# Nanobody substitutions against a DUF3717 protein

The target is a DUF3717 domain-containing protein from Burkholderiaceae.

Target sequence: MPSDTYSISELEIAINYWRERFPSRGDELALCPEASALATLYASMIVHAQQTFSFQEQNGRVRAALDAAYEVLQR

Starting nanobody, numbered sequentially along the chain: QVQLQESGGGLVQPGGSLRLSCAASGFTTPIIEWRWYRQAPGEEREFVAFIIVSTGRTNYADSVKGRFTISRDNGKNTLYLQMNSLKPEDTAVYFCVADDYSGEESWGQGTQVTVSS

The predicted pose of the binder on its target:
Amino acid sequence: MPSDTYSISELEIAINYWRERFPSRGDELALCPEASALATLYASMIVHAQQTFSFQEQNGRVRAALDAAYEVLQR
Amino acid sequence: QVQLQESGGGLVQPGGSLRLSCAASGFTTPIIEWRWYRQAPGEEREFVAFIIVSTGRTNYADSVKGRFTISRDNGKNTLYLQMNSLKPEDTAVYFCVADDYSGEESWGQGTQVTVSS
């Protein structure tokens, strides 16, 4: 039973996982869909000074990206 | 054109069981998460369950834990909801929902479940 609460640090780690898995190349500066979804959440947390978030309250793109990253990283 | 089609709803007595199915067609990118929602008359839509495709991780609303099981068919783009020990408060229209890799969220038209003696 993984914890439902994630920290902003755990989110940063997941963003970096996806960035390393699909690095920008040549003229393509856009983040992959997974990194992009997580980065949007991260930006919102910074703006609102949030330190944690609920996994189940996120949209499916965020949940899938986090879950896949941490299956590999073993949270 | 993306379509989600629910089936398997119906009238059942309290304590009974139903199995809902949802068939997906027309998706151009893989589905990454499936969900069930439900809506009773005069109420807001309520989350029921989700399943994450890549990991198989599931989650349930507290009101259905231990009674409902979400699952999917790996090869057929089909989602299921096994509903056991049904109660009158489970009466609702049940909606299949899918998020795909492009970020598009799709909703079915719903299937009616009525639990009444």
């Amino acid at each position: 039973m993984p914890s439902d609460t994630y920290s902003i640090s755990e989110l940063e780690i997941a963003i970096n996982y996806w960035r390393e898995r699909f690095p920008s190349r040549g003229d393509e500066l856009a983040l992959c869909p997974e990194a992009s979804a997580l980065a949007t959440l991260y930006a919102s947390m910074i703006v609102h000074a949030q330190q944690t978030f609920s996994f189940q309250e996120q949209n499916g793109r965020v949940r899938a990206a986090l879950d896949a990253a941490y299956e590999v990283l073993q949270r | 054109q993306v379509q989600l089609q629910e089936s398997g709803g119906g009238l059942v007595q309290p304590g009974g069981s139903l199995r809902l199915s949802c068939a997906a067609s027309g998706f151009t990118t893989p589905i990454i998460e499936w969900r069930w929602y439900r809506q009773a008359p005069g109420e807001e839509r309520e989350f029921v369950a989700f399943i994450i495709v890549s990991t198989g991780r599931t989650n349930y609303a507290d009101s259905v834990k231990g009674r409902f099981t979400i699952s999917r068919d790996n090869g057929k783009n089909t989602l299921y909801l096994q509903m056991n020990s049904l109660k009158p408060e489970d009466t609702a229209v049940y909606f299949c929902v899918a998020d795909d890799y492009s970020g598009e969220e799709s909703w079915g038209q719903g299937t009616q479940v009525t639990v009444s003696s």

All structures and binding outcomes here come from computation, not experiment.

## CDR2 and the surface around target Phe55

What happens when the binder takes Phe50→Ile and Ile52→Gln together? Phe50 rests against target Phe55, Gln56 and Arg63, and Ile52 against target Phe55, Arg63, Ala64 and Asp67. The modelled interface deteriorates sharply, leaving no reliable pose. Losing an aromatic ring while making its neighbour polar probably weakens a shared nonpolar patch.

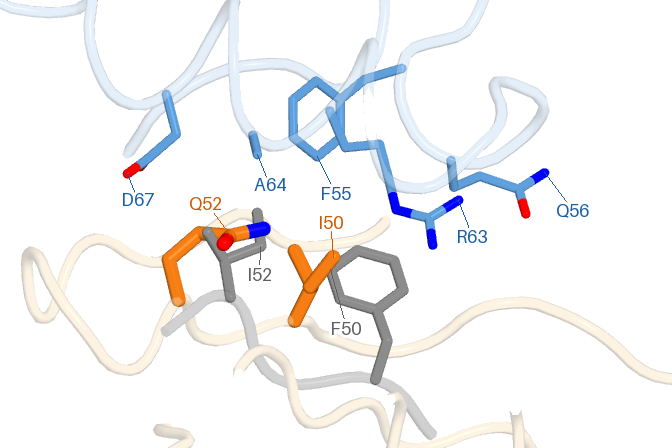
Phe50→Ile and Ile52→Gln near target Phe55 and Arg63, with old side chains gray, new ones orange and target residues blue. Here and below, any dashes link polar atoms that lie close in one sampled model; the text follows the consensus of the predictions, so the two can differ.

How does Phe50→Asn fare with Asn59→Ser? Beside the Phe50 ring, binder Asn59 hydrogen-bonds to target Gln56. Again the modelled interface deteriorates severely, and the nanobody cannot be placed with confidence. Asparagine offers little nonpolar surface, and serine may be too short to reach Gln56.

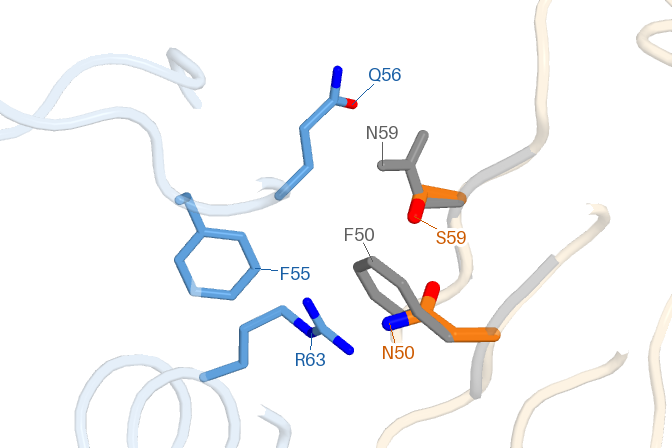
Phe50→Asn and Asn59→Ser, overlaid on the parent pose, with target Phe55, Gln56 and Arg63.

What about Phe50→Asp with Thr55→Tyr? Phe50 lies against target Phe55, while binder Thr55 hydrogen-bonds to target Asp67 and packs against it and Glu71. A large deterioration follows, with no dependable model of the complex. Every Phe50 replacement comes with a second substitution, so the ring's importance is plausible but unproven.

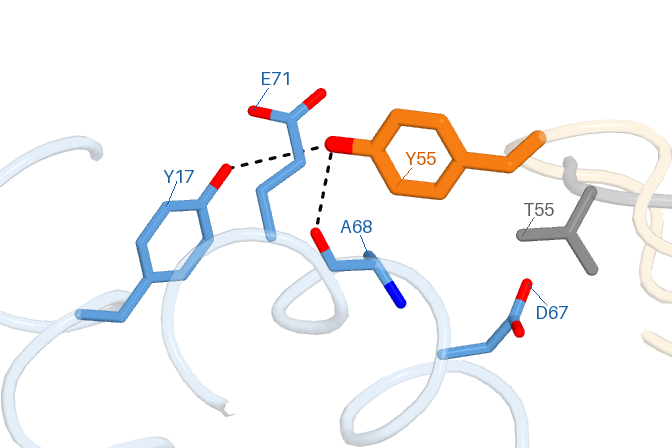
Thr55→Tyr beside target Asp67, Ala68 and Glu71.

## The loops facing target Gly60 to Glu71

What do Ile32→Phe and Asn59→Thr do? Ile32, in CDR1, sits against target Arg61 and Ala64, and Asn59 bonds to target Gln56. The modelled interface deteriorates greatly, and the binding position becomes uncertain. The ring may crowd the target helix, or threonine may miss the hydrogen bond.

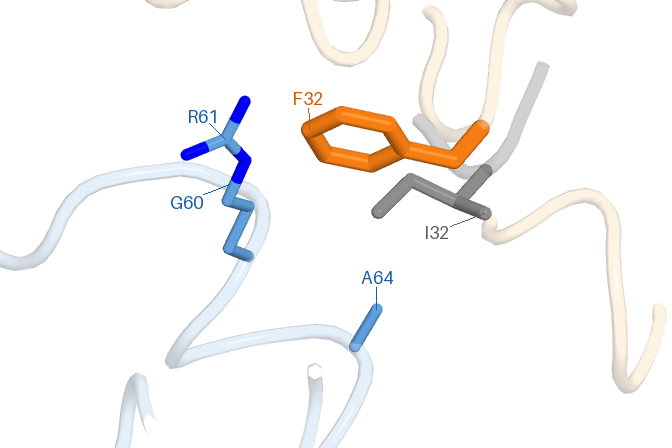
Ile32→Phe beside target Gly60, Arg61 and Ala64.

How does Asp99→Tyr behave alone? This CDR3 aspartate hydrogen-bonds to the backbone of target Gly60. The substitution is enough to make the modelled interface deteriorate drastically, with no trustworthy pose. A small acid probably suits a spot so near the helix backbone and positive Arg61 better than a bulky, neutral ring.

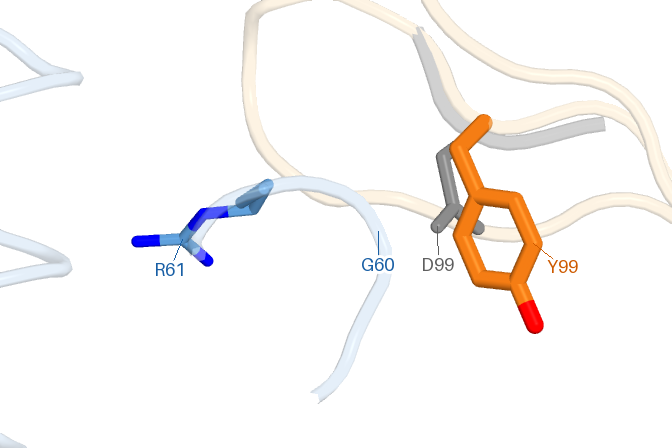
Asp99→Tyr, overlaid on the parent pose, with target Gly60 and Arg61.

What follows from Thr29→Ser and Ser54→Gln? Binder Thr29 has no consistent target contact, and Ser54 only grazes target Ala68 and Glu71. The modelled interface improves, and this variant becomes the parent sequence. Ser29 still makes no stable contact, and Gln54 just brushes Ala68. Binder Tyr101 gains packing against target Arg61 but loses its hydrogen bond to target Glu34. These small shifts do not clearly explain the gain.

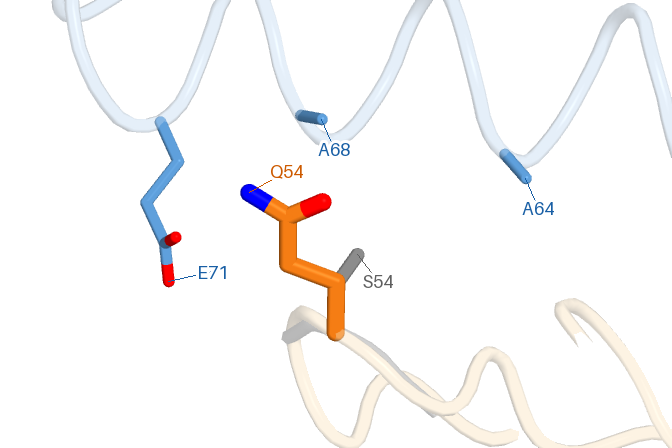
Ser54→Gln near target Ala64, Ala68 and Glu71.

What if CDR3 takes Asp99→Asn and Tyr101→Glu? In the new parent sequence, Asp99 lightly touches target Gly60 and Arg61, while Tyr101 packs against target Pro33, Glu34 and Arg61. The modelled interface deteriorates steeply, and no convincing pose emerges. Glutamate removes the ring and could repel Glu34, while asparagine gives up a negative charge near Arg61.

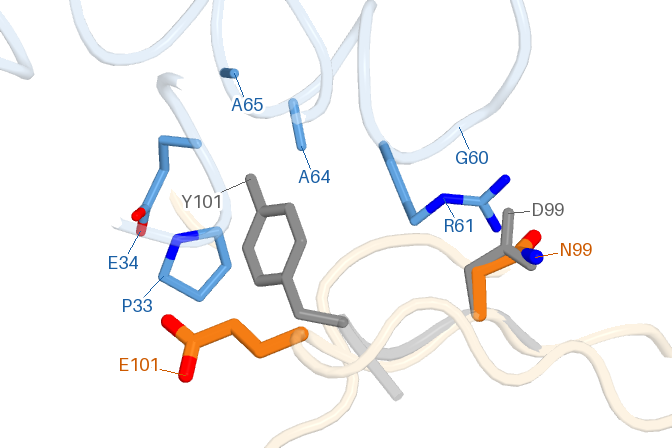
Asp99→Asn and Tyr101→Glu, overlaid on the parent pose, with target Pro33, Glu34, Gly60 and Arg61.

## CDR2 around target Asp67, CDR3 beside target Arg61

How do Ile52→Leu and Asn59→Arg compare with the parent sequence? Ile52 nestles among target Phe55, Arg63, Ala64 and Asp67, and Asn59 bonds to target Gln56. The deterioration is large, and the modelled complex has no settled arrangement. Leucine keeps the hydrophobicity but branches differently, so shape may matter. Equally, arginine may be too long for position 59.

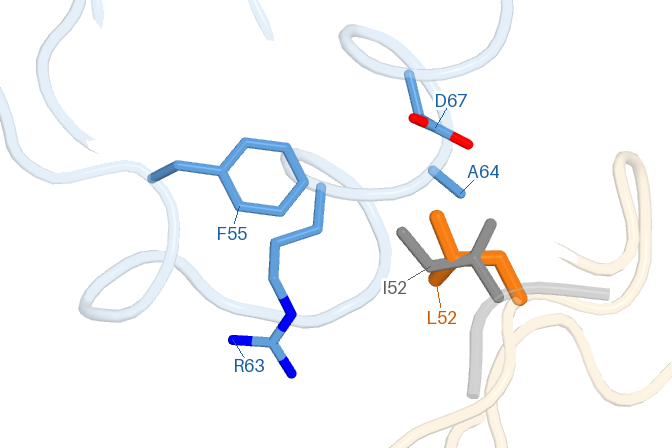
Ile52→Leu among target Phe55, Arg63, Ala64 and Asp67.

What does Thr55→Lys do beside two target acids? The binder's threonine hydrogen-bonds to Asp67 and packs against Asp67 and Glu71. Despite the complementary charge, the modelled interface deteriorates heavily. Lysine bonds to the Asp67 backbone, but forms no salt bridge and loses the packing. Binder Tyr101 also trades its contact with target Arg61 for the earlier Glu34 bond. A compact, close fit appears to count for more here than charge.

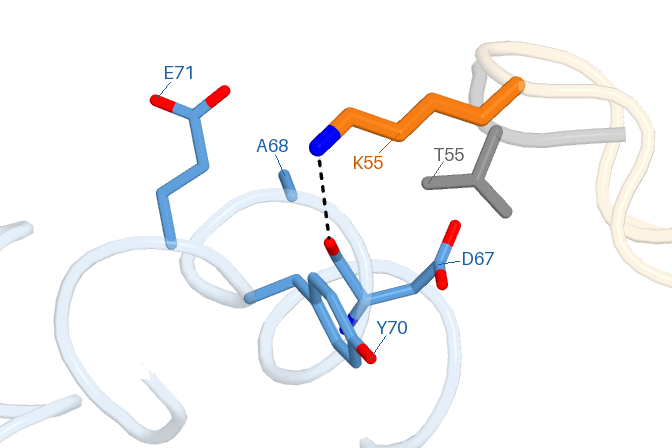
Thr55→Lys near target Asp67, Ala68, Tyr70 and Glu71.

What comes of Arg57→Tyr with Gly103→Ala? Binder Arg57 packs against target Phe55 and Asp67 and forms a salt bridge with the latter, whereas Gly103 only skims target Arg61. The modelled interface deteriorates so far that the pose is unreliable. Tyrosine cannot supply the salt bridge, a likely cause, though the alanine may contribute.

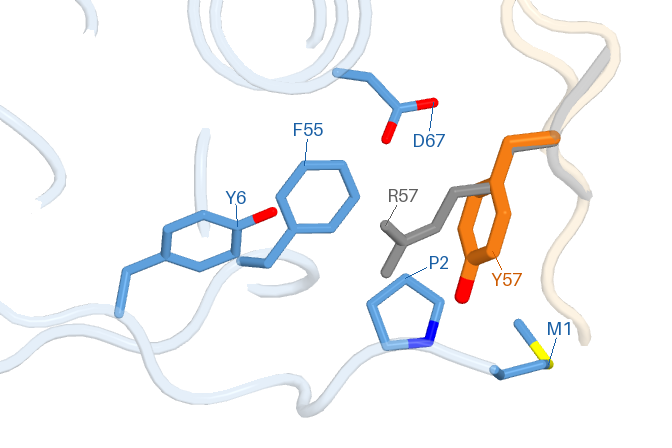
Arg57→Tyr, overlaid on the parent pose, with target Phe55 and Asp67.

And Ile52→Thr with Gly103→Asp? Ile52 spans target Phe55, Arg63, Ala64 and Asp67, and Gly103 lies at the edge of target Arg61. The modelled interface deteriorates, though less drastically. Thr52 keeps Phe55 and Asp67, hydrogen-bonding to the latter, but loses Arg63 and Ala64. Asp103 merely grazes Arg61.

The backbones of binder Gln54 and Thr55 also bond to Asp67, while Arg57 loses its salt bridge and Thr55 its packing on target Glu71. The new hydrogen bonds apparently do not repay the lost packing and charge pairing.

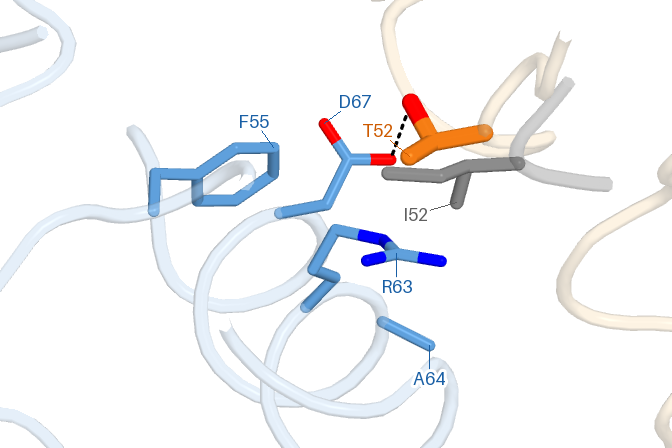
Ile52→Thr among target Phe55, Arg63, Ala64 and Asp67.

What is the effect of Ile32→Val and Gly103→Asn? Ile32 packs against target Arg61 and Ala64, while Gly103 has only a glancing contact with Arg61. Here the modelled interface improves, and both substitutions enter the parent sequence. Val32 retains Ala64, and the backbones of binder Asn103 and Asp100 now hydrogen-bond to Arg61. The smaller valine may let Arg61 settle against CDR3, although neither substitution is tested alone.

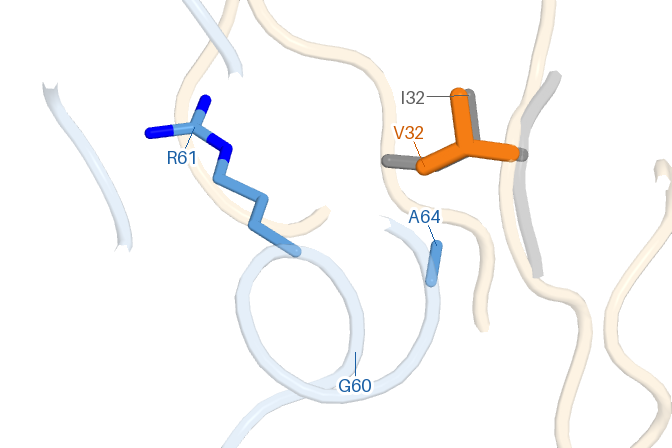
Ile32→Val beside target Gly60, Arg61 and Ala64.

How does the binder respond to Arg57→Ser and Asn103→Gln? Arg57 provides the salt bridge to target Asp67 and packing on target Phe55, and the Asn103 backbone bonds to target Arg61. The modelled interface deteriorates dramatically, without a credible pose. Serine lacks both arginine's reach and its charge, making it the likelier cause, since glutamine could in principle keep a backbone bond.

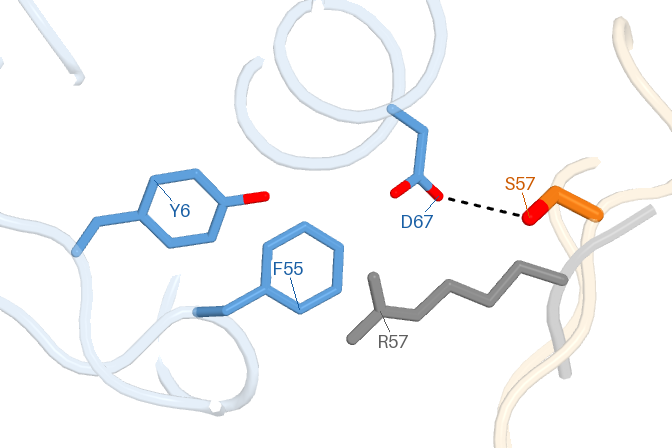
Arg57→Ser near target Tyr6, Phe55 and Asp67.

What does Arg57→Asn do by itself? The arginine being replaced contacts both target Phe55 and Asp67. The result is a clear deterioration of the modelled interface. Asn57 hydrogen-bonds to Asp67 and packs against it, and binder Gln54 gains packing on target Ala68, but the salt bridge and the residue's Phe55 contact disappear. This isolated substitution suggests that a neutral hydrogen bond only partly replaces arginine's length and charge.

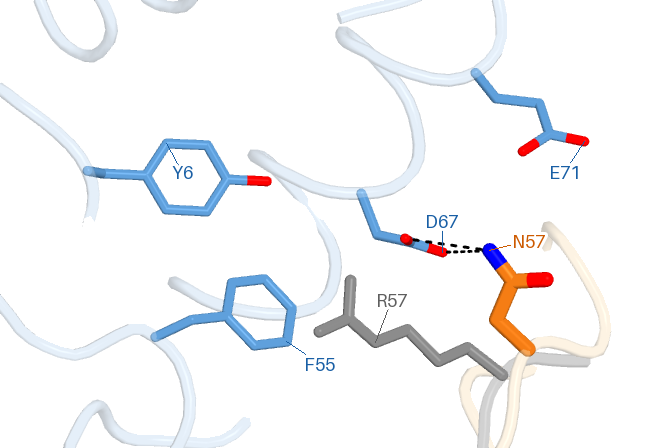
Arg57→Asn near target Tyr6, Phe55, Asp67 and Glu71.

## CDR3 at target Arg61, and binder position 52

What changes with Asp100→Ser? Binder Asp100 hydrogen-bonds to target Arg61 through its backbone. The modelled interface is essentially unchanged, and the parent sequence stays. Ser100 only brushes Arg61, and binder Phe50 loses contact with target Phe55. Neither that backbone bond nor this acid seems essential.

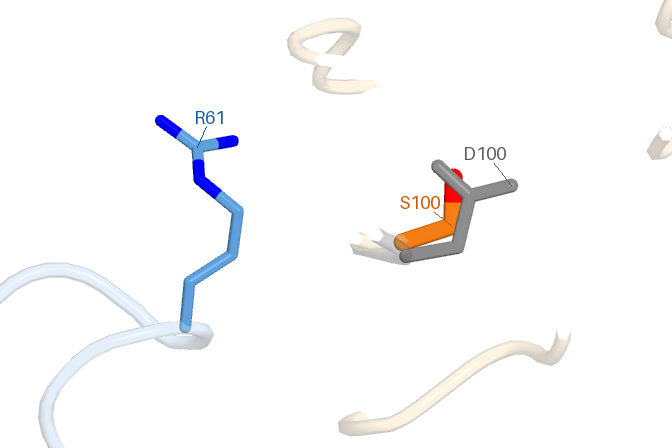
Asp100→Ser beside target Arg61.

What about removing a side chain with Glu104→Gly? Binder Glu104 makes only faint contact with target Arg61. The modelled interface improves, so the glycine is carried forward. Gly104 remains peripheral, but binder Asp99 now forms a salt bridge with Arg61, and Gln54 packs against target Ala68. The backbone bonds from Asp100 and Asn103 vanish, as does Phe50's contact with target Phe55. Added flexibility, or the removal of a competing acid, may let Asp99 pair with Arg61.

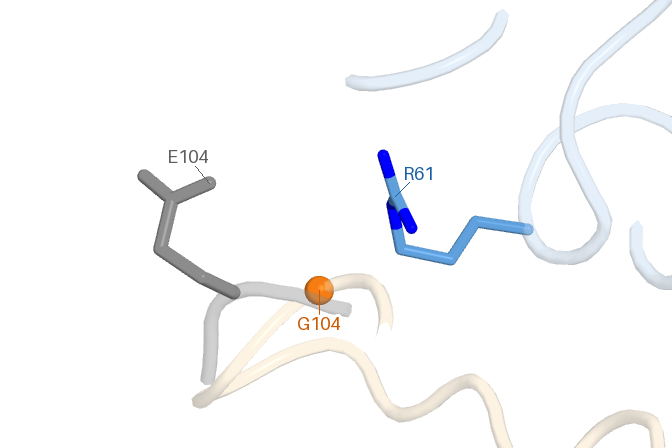
Glu104→Gly beside target Arg61.

How do Ile52→Tyr and Asp100→Gly fare? Ile52 still fits among target Phe55, Arg63, Ala64 and Asp67, while Asp100 now just grazes target Arg61. The modelled interface deteriorates sharply, leaving the placement unresolved. Since position 100 tolerates serine, crowding by tyrosine is the likelier explanation, though another glycine could loosen CDR3.

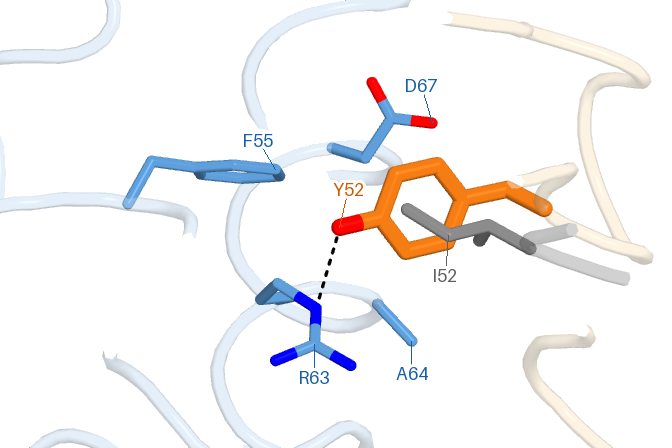
Ile52→Tyr among target Phe55, Arg63, Ala64 and Asp67.

## What this target wants from a binder

The best design combines Thr29→Ser, Ile32→Val, Ser54→Gln, Gly103→Asn and Glu104→Gly. Its modelled interface is confidently placed and greatly improved over the start.

Final sequence: QVQLQESGGGLVQPGGSLRLSCAASGFTSPIVEWRWYRQAPGEEREFVAFIIVQTGRTNYADSVKGRFTISRDNGKNTLYLQMNSLKPEDTAVYFCVADDYSNGESWGQGTQVTVSS

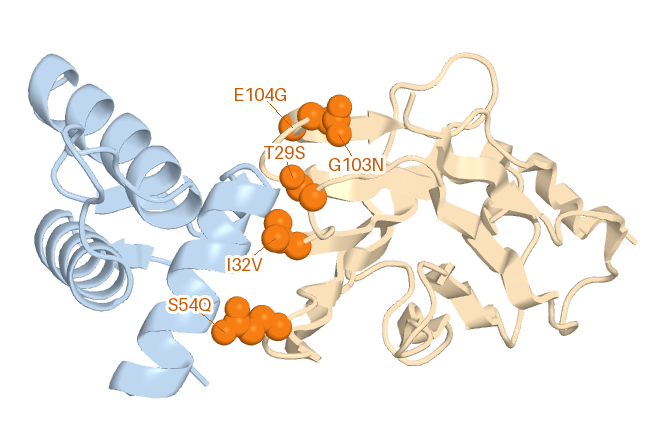
The final complex, with the target pale blue, the binder pale orange and the substituted side chains as orange spheres.

In CDR2, the predictions favor a long, positive Arg57 and a compact, hydrogen-bonding Thr55 facing target Asp67, both supported by single substitutions. They also favor keeping hydrophobic Ile52 between target Phe55 and Ala64, aromatic Phe50 against target Arg63, and the Asn59 amide at target Gln56, although these positions change only in paired variants.

Around target Arg61, the predictions favor a small acid at binder position 99, a modest aliphatic residue at 32 and glycine at 104. Binder Tyr101 adds a ring that also covers target Pro33 and Glu34. Binder Glu33 forms a salt bridge with target Arg63 despite the like charge of binder Arg35 nearby, but neither is varied.

The predictions argue against bulky rings at binder positions 32, 52, 55 and 99, against lysine at 55, and against giving up the Arg57 salt bridge for neutral hydrogen bonds. The gains come from modest changes at position 32 and the interface's edges, with the main CDR2 side chains kept in place.